Substitutions in a minibinder against a Hamiltosporidium nucleosome assembly protein

A glutamate stood out in the binding site on this nucleosome assembly protein from Hamiltosporidium: the starting minibinder hydrogen-bonded to it from helix 1 and laid a phenylalanine against it from helix 3. Hydrophobic patches and further acidic side chains made up much of the remaining site. All structures and outcomes here were predicted by a model, and experiments might show different effects on binding.

Target sequence: MIDENVEEIQKRLLNIQEELDNEYIEYTKRDFELKLSHYTQIKPILDQRDLIFADLKNPWELCFLNYEMGCELLPIDKNNKVIADFIENIKVWYEENYFCCVEISFTDTNPYFSNKKLLKKFSVLSEETENTKINWTEKINAPIFQFFEEEEDILETFDVLYEMYVNAIFYLSLAEELESQ

Starting binder sequence: MSFRKNLRKLLKFVIDDDDEIDRIVDEIEDIFDKLEEEAAKKGSKSKKRARRYRRNFFKELARRARAAWIKKLLR

Each design was made from, and compared with, the best one so far, called the parent.

1. The first design combined p.Arg52Lys + p.Arg54Ser in helix 3. Binder Arg52 had formed a salt bridge with target Glu156, while Arg54 had paired with target Glu72 and rested on Met69. The design ranked lower than the parent. Lys52 found no lasting partner and Ser54 only grazed target Met69, so the lost salt bridges were a likely cause, though their effects could not be separated.

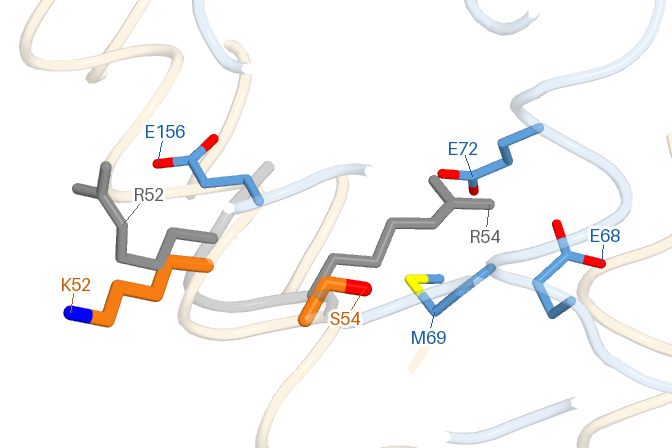
The substitutions p.Arg52Lys + p.Arg54Ser near target Glu68, Met69, Glu72 and Glu156, with old side chains gray, new ones orange and target residues blue. Dashes in these pictures mark polar contacts in a single prediction; only those that persist from model to model count as bonds in the text.

2. In helix 1, p.Lys9Arg replaced a lysine that had hydrogen-bonded to target Asn66 and leaned on Leu174. The result ranked far lower. Arginine kept the hydrogen bond and lay against target Leu178 instead, a modest shift that did not explain so large a drop.

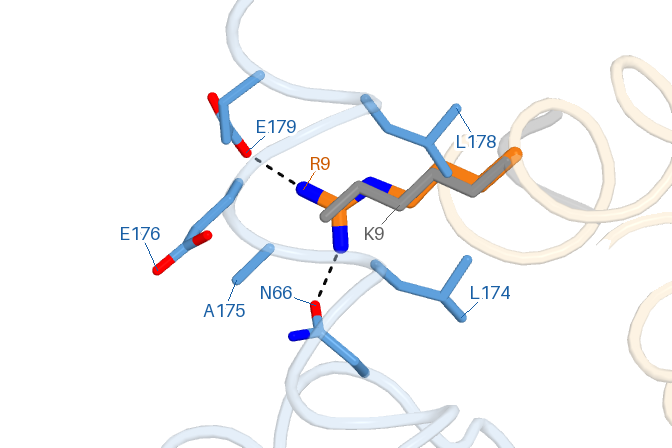
The p.Lys9Arg site with target Asn66, Leu174 and Leu178.

3. The substitution p.Ala65Val enlarged a helix 3 alanine that had lightly brushed target Phe170. This design ranked far below the parent, and the binder could not be placed on the target with confidence. Perhaps the branched valine lacked room beside the aromatic ring, or suited the helix less well than alanine.

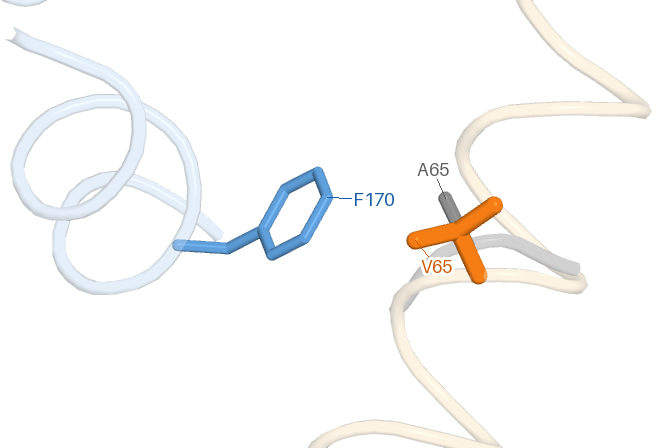
The p.Ala65Val site beside target Phe170.

4. Next came p.Asn6Gln + p.Lys48Pro. In helix 1, Asn6 had hydrogen-bonded to target Glu68 and the Leu65 backbone while touching Asn66; in helix 3, Lys48 had paired with target Asp153. Together the substitutions ranked far lower, and no reliable binding arrangement emerged. The longer glutamine may have overshot its partners, or proline may have disrupted the helix while removing a charge.

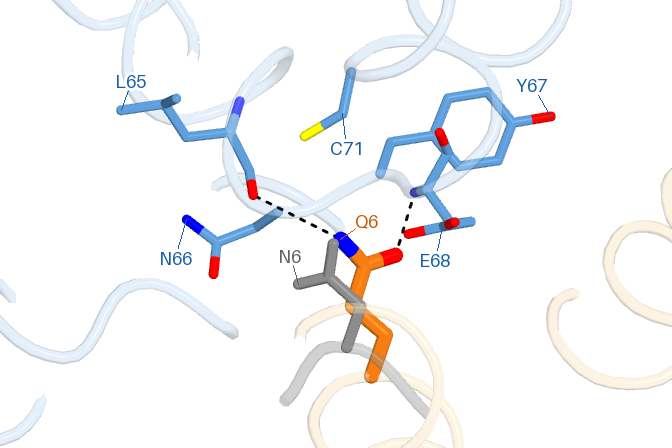
A view of p.Asn6Gln with target Leu65, Asn66 and Glu68.

5. On its own, p.Arg54Asn changed the helix 3 arginine that had lain on target Met69 and bridged to Glu72. A lower ranking followed. Asn54 held no stable contact, and a new hydrogen bond from binder Arg66 to target Tyr171 apparently did not compensate. Position 54 seemed to need a long, positive side chain to reach the acid.

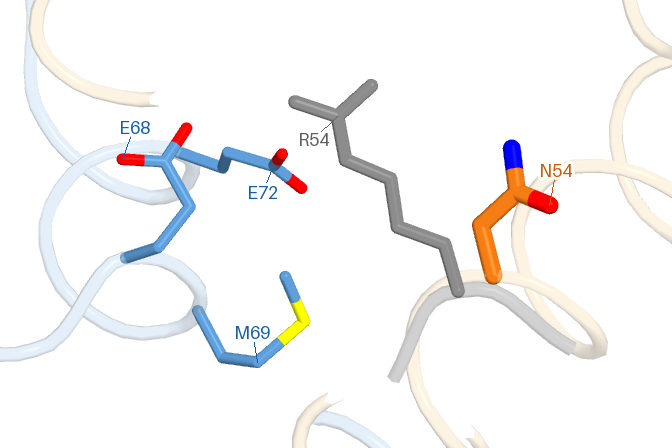
The p.Arg54Asn site with target Glu68, Met69 and Glu72.

6. With p.Trp69Leu, helix 3 exchanged a tryptophan that had covered target Ile169, Phe170 and Ser173. The design ranked lower. Leucine did not settle against the target, probably being too small to span the patch as the broad indole ring had. Elsewhere, binder Ala62 met target Tyr171, and binder Lys9 left target Leu174.

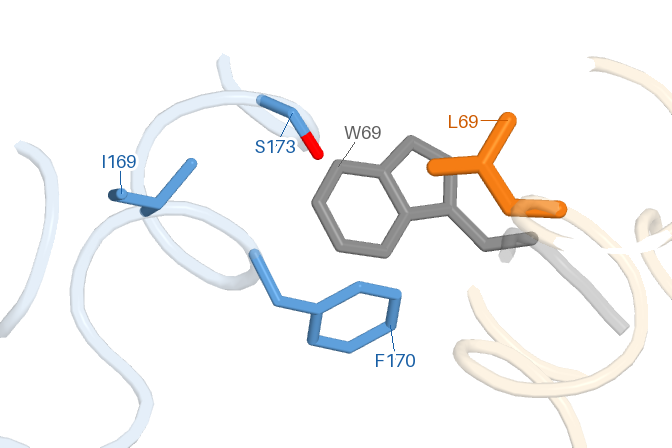
A view of p.Trp69Leu with target Ile169, Phe170 and Ser173.

7. The pair p.Ser2Thr + p.Arg54Lys altered both contacting helices. Binder Ser2 had hydrogen-bonded to target Glu68, and binder Arg54 had engaged target Met69 and Glu72. This design ranked higher and became the parent. Thr2 kept the hydrogen bond and also touched target Cys71, while Lys54 preserved the arginine's contacts and nestled against target Glu72. Added packing with the polar bonds intact was the likely benefit, but neither substitution could be credited alone.

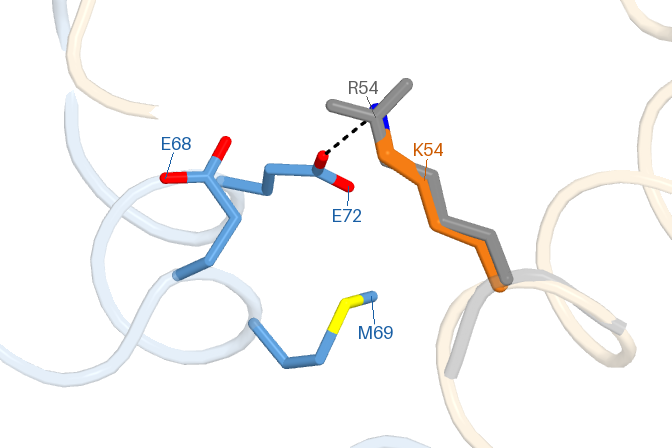
The p.Arg54Lys site with target Glu68, Met69 and Glu72.

8. In helix 1, p.Phe3Val replaced a residue that had rested against target Glu68 and hydrogen-bonded to it through the binder backbone. It ranked below the new parent. Valine kept those interactions, and binder Lys54 gained a salt bridge to target Glu68. However, binder Thr2 lost target Cys71 and binder Asn6 lost its bond to the target Leu65 backbone, suggesting that phenylalanine had helped seat its neighbors.

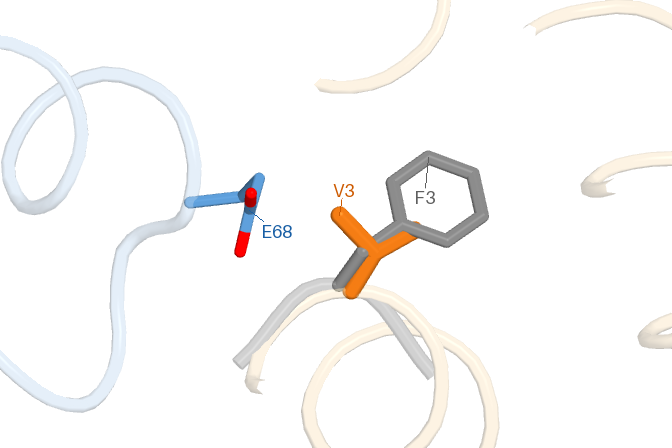
The p.Phe3Val site beside target Glu68.

9. The substitution p.Thr2Ile exchanged the threonine that had bonded to target Glu68 and touched Cys71. The ranking hardly moved, and the parent was retained. Isoleucine lay against target Leu65, Cys71 and Val82, but the hydrogen bonds to Glu68 from this position and from the binder Phe3 backbone disappeared. Hydrophobic contact appeared to offset the polar losses.

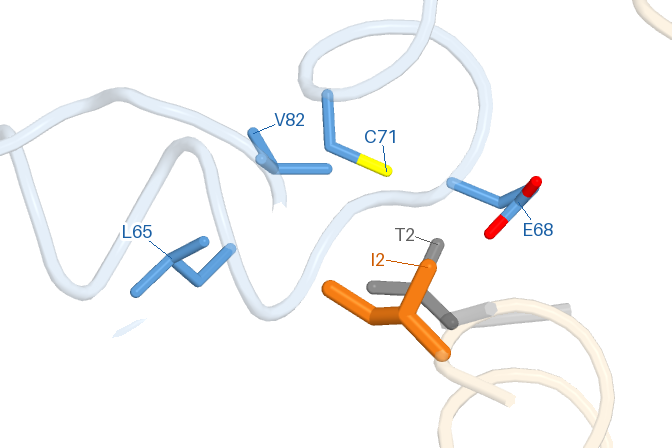
A view of p.Thr2Ile with target Leu65, Glu68, Cys71 and Val82.

10. Farther along helix 1, p.Phe13Gln put a polar side chain where a ring had contacted target Phe170 and Leu174. The design ranked about level with the parent and was not carried forward. Glutamine only skimmed target Leu174, which suggested that the ring's contacts had contributed little.

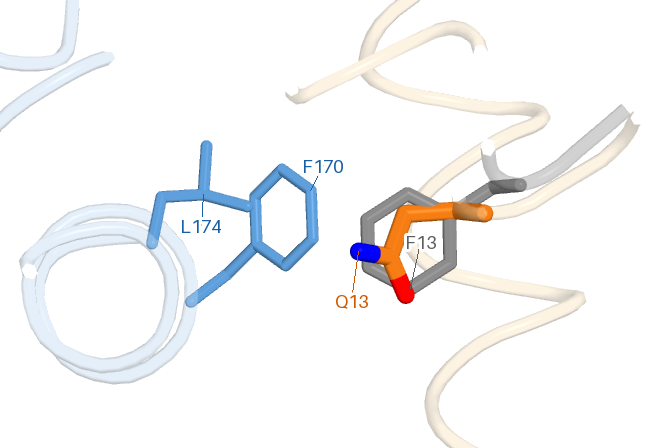
The p.Phe13Gln site with target Phe170 and Leu174.

11. Another design joined p.Leu10Phe + p.Arg55Met. Leu10 in helix 1 had touched target Phe170; Arg55 in helix 3 had stretched over target Met69 and Val160 and formed a salt bridge with Glu156. The combination ranked far lower. Phe10 contacted target Phe170, Tyr171 and Leu174, while Met55 kept the arginine's neighbors without its salt bridge. Crowding by the larger ring or loss of the charge could have been responsible.

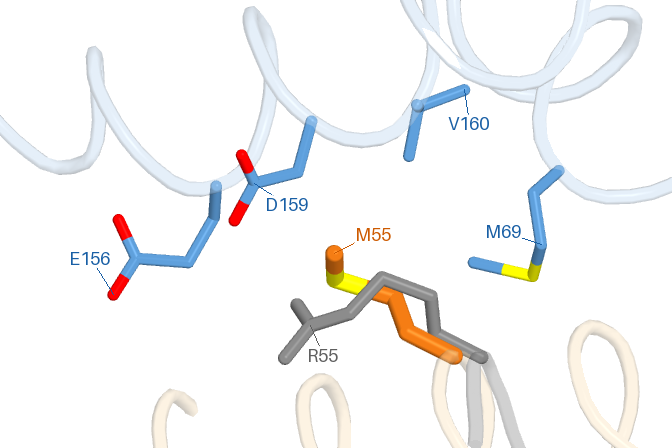
A view of p.Arg55Met with target Met69, Glu156 and Val160.

12. A charge reversal, p.Lys5Glu, changed a helix 1 lysine that had leaned on target Leu178. It ranked about the same, leaving the parent in place. Glu5 had no persistent contact, and binder Lys54 no longer lay as closely against target Glu72. The lysine at position 5 had apparently added little.

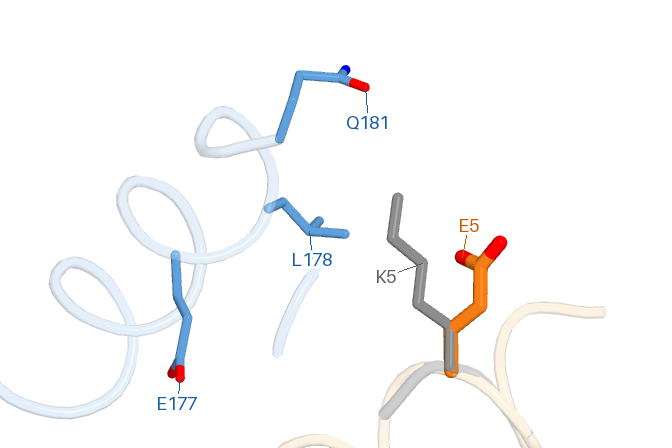
The p.Lys5Glu site with target Glu177, Leu178 and Gln181.

13. In p.Asn6Asp + p.Arg52Met, the asparagine had bonded to target Glu68 and the Leu65 backbone, and the arginine had paired with target Glu156. This design ranked far below the parent. Asp6 bonded instead to the backbone of target Glu68, bringing like charges close together. Met52 made no lasting contact, and binder Lys54 lost its packing against target Glu72. Repulsion and the missing salt bridge were both plausible causes.

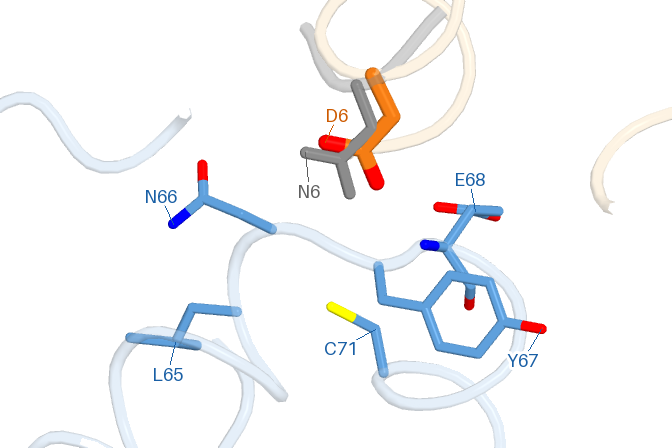
A view of p.Asn6Asp with target Leu65, Asn66 and Glu68.

14. The substitution p.Lys5Arg again changed the lysine beside target Leu178. The design ranked higher and took over as parent. Arg5 hydrogen-bonded to the backbone of target Leu65, also a partner of binder Asn6. Its longer reach and guanidinium group probably gave helix 1 an anchor that neither lysine nor glutamate had supplied.

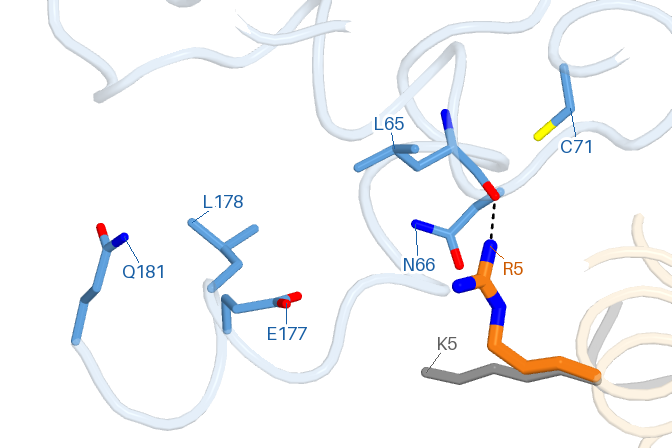
The p.Lys5Arg site with target Leu65, Asn66 and Leu178.

15. The next design carried p.Phe3Tyr + p.Lys59Glu. Binder Phe3 had held target Glu68 by packing and a backbone hydrogen bond, while Lys59 in helix 3 had just reached target Glu163. The pair ranked lower. Tyr3 kept the phenylalanine's contacts, but target Glu68 lost its hydrogen bond from binder Thr2 and its packing with binder Asn6. Glu59 sat against the like-charged target Glu163, so repulsion, a disturbed helix 1 or both may have been at work.

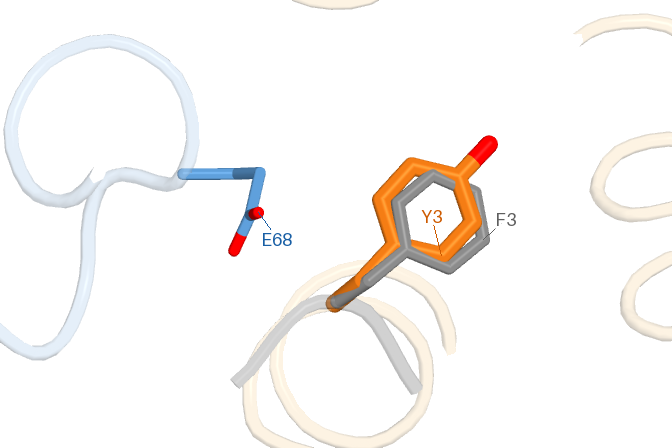
The p.Phe3Tyr site beside target Glu68.

16. With p.Arg55Phe, a ring replaced the helix 3 arginine that had touched target Met69 and Val160 and bridged to Glu156. Ranking higher, this design became the parent. Phe55 lay among target Met69, Asp159, Val160 and Glu163, and binder Lys48 moved a salt bridge from target Glu152 to Glu156. The ring probably covered the nonpolar surface better while lysine took over the arginine's acidic partner. Position 55 thus did not seem to require a charge, which made Phe10 a stronger suspect in design 11, although methionine was never tried alone.

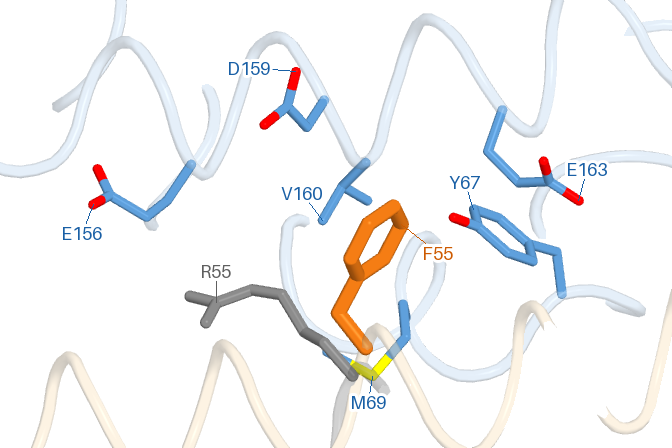
A view of p.Arg55Phe with target Met69, Glu156, Asp159, Val160 and Glu163.

17. In helix 3, p.Ser44Lys replaced a serine in marginal contact with target Glu152. The ranking was essentially unchanged, and the parent stayed. Lys44 formed a salt bridge with that glutamate, but such pairs often gain little when exposed to water, as this one may have been.

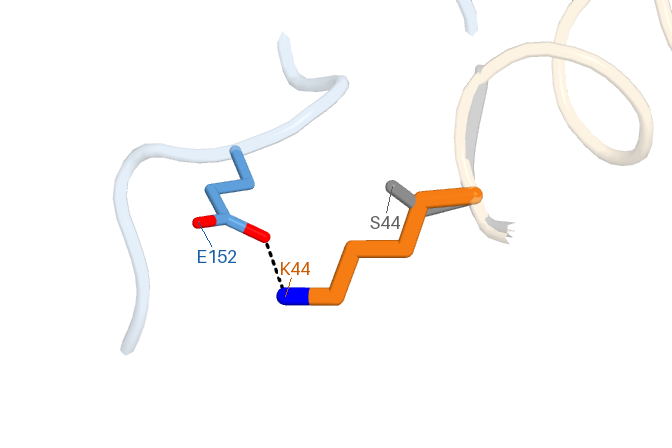
The p.Ser44Lys site beside target Glu152.

The best design overall was design 16, carrying p.Ser2Thr + p.Lys5Arg + p.Arg54Lys + p.Arg55Phe. It ranked far higher than the starting binder, and its interface was predicted with confidence.

Final binder sequence: MTFRRNLRKLLKFVIDDDDEIDRIVDEIEDIFDKLEEEAAKKGSKSKKRARRYKFNFFKELARRARAAWIKKLLR

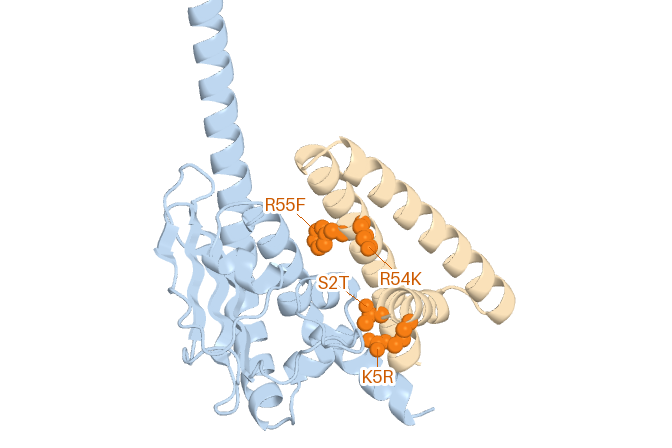
The whole final complex, with the target pale blue, the binder pale orange and side chains that differ from the start as orange spheres.

In helix 1, the predictions favored a hydrogen-bond network around target Glu68 and the Leu65 backbone. The binder supplied it through Thr2, Phe3, Arg5 and a neutral Asn6, with Lys9 reaching target Asn66. In helix 3, they favored aromatic rings on the hydrophobic patches: binder Phe55 on target Met69 and Val160, and binder Trp69 on target Ile169 and Phe170. They also favored a small residue at binder position 65 and a long, positive one at 54, facing target Glu72. Binder Lys48, Arg51 and Arg52 paired with target acids, and binder Phe58 and Arg66 added further contacts, but none of these was changed in isolation.

The predictions tolerated binder Ile2, Glu5, Gln13 and Lys44 without rewarding them. They disfavored valine at binder position 3 or 65, arginine at 9, a short neutral residue at 54 and leucine at 69. On the weaker evidence of paired substitutions, they also argued against glutamine at 6, extra bulk at 10, proline within helix 3, and acidic side chains next to target Glu68 or Glu163.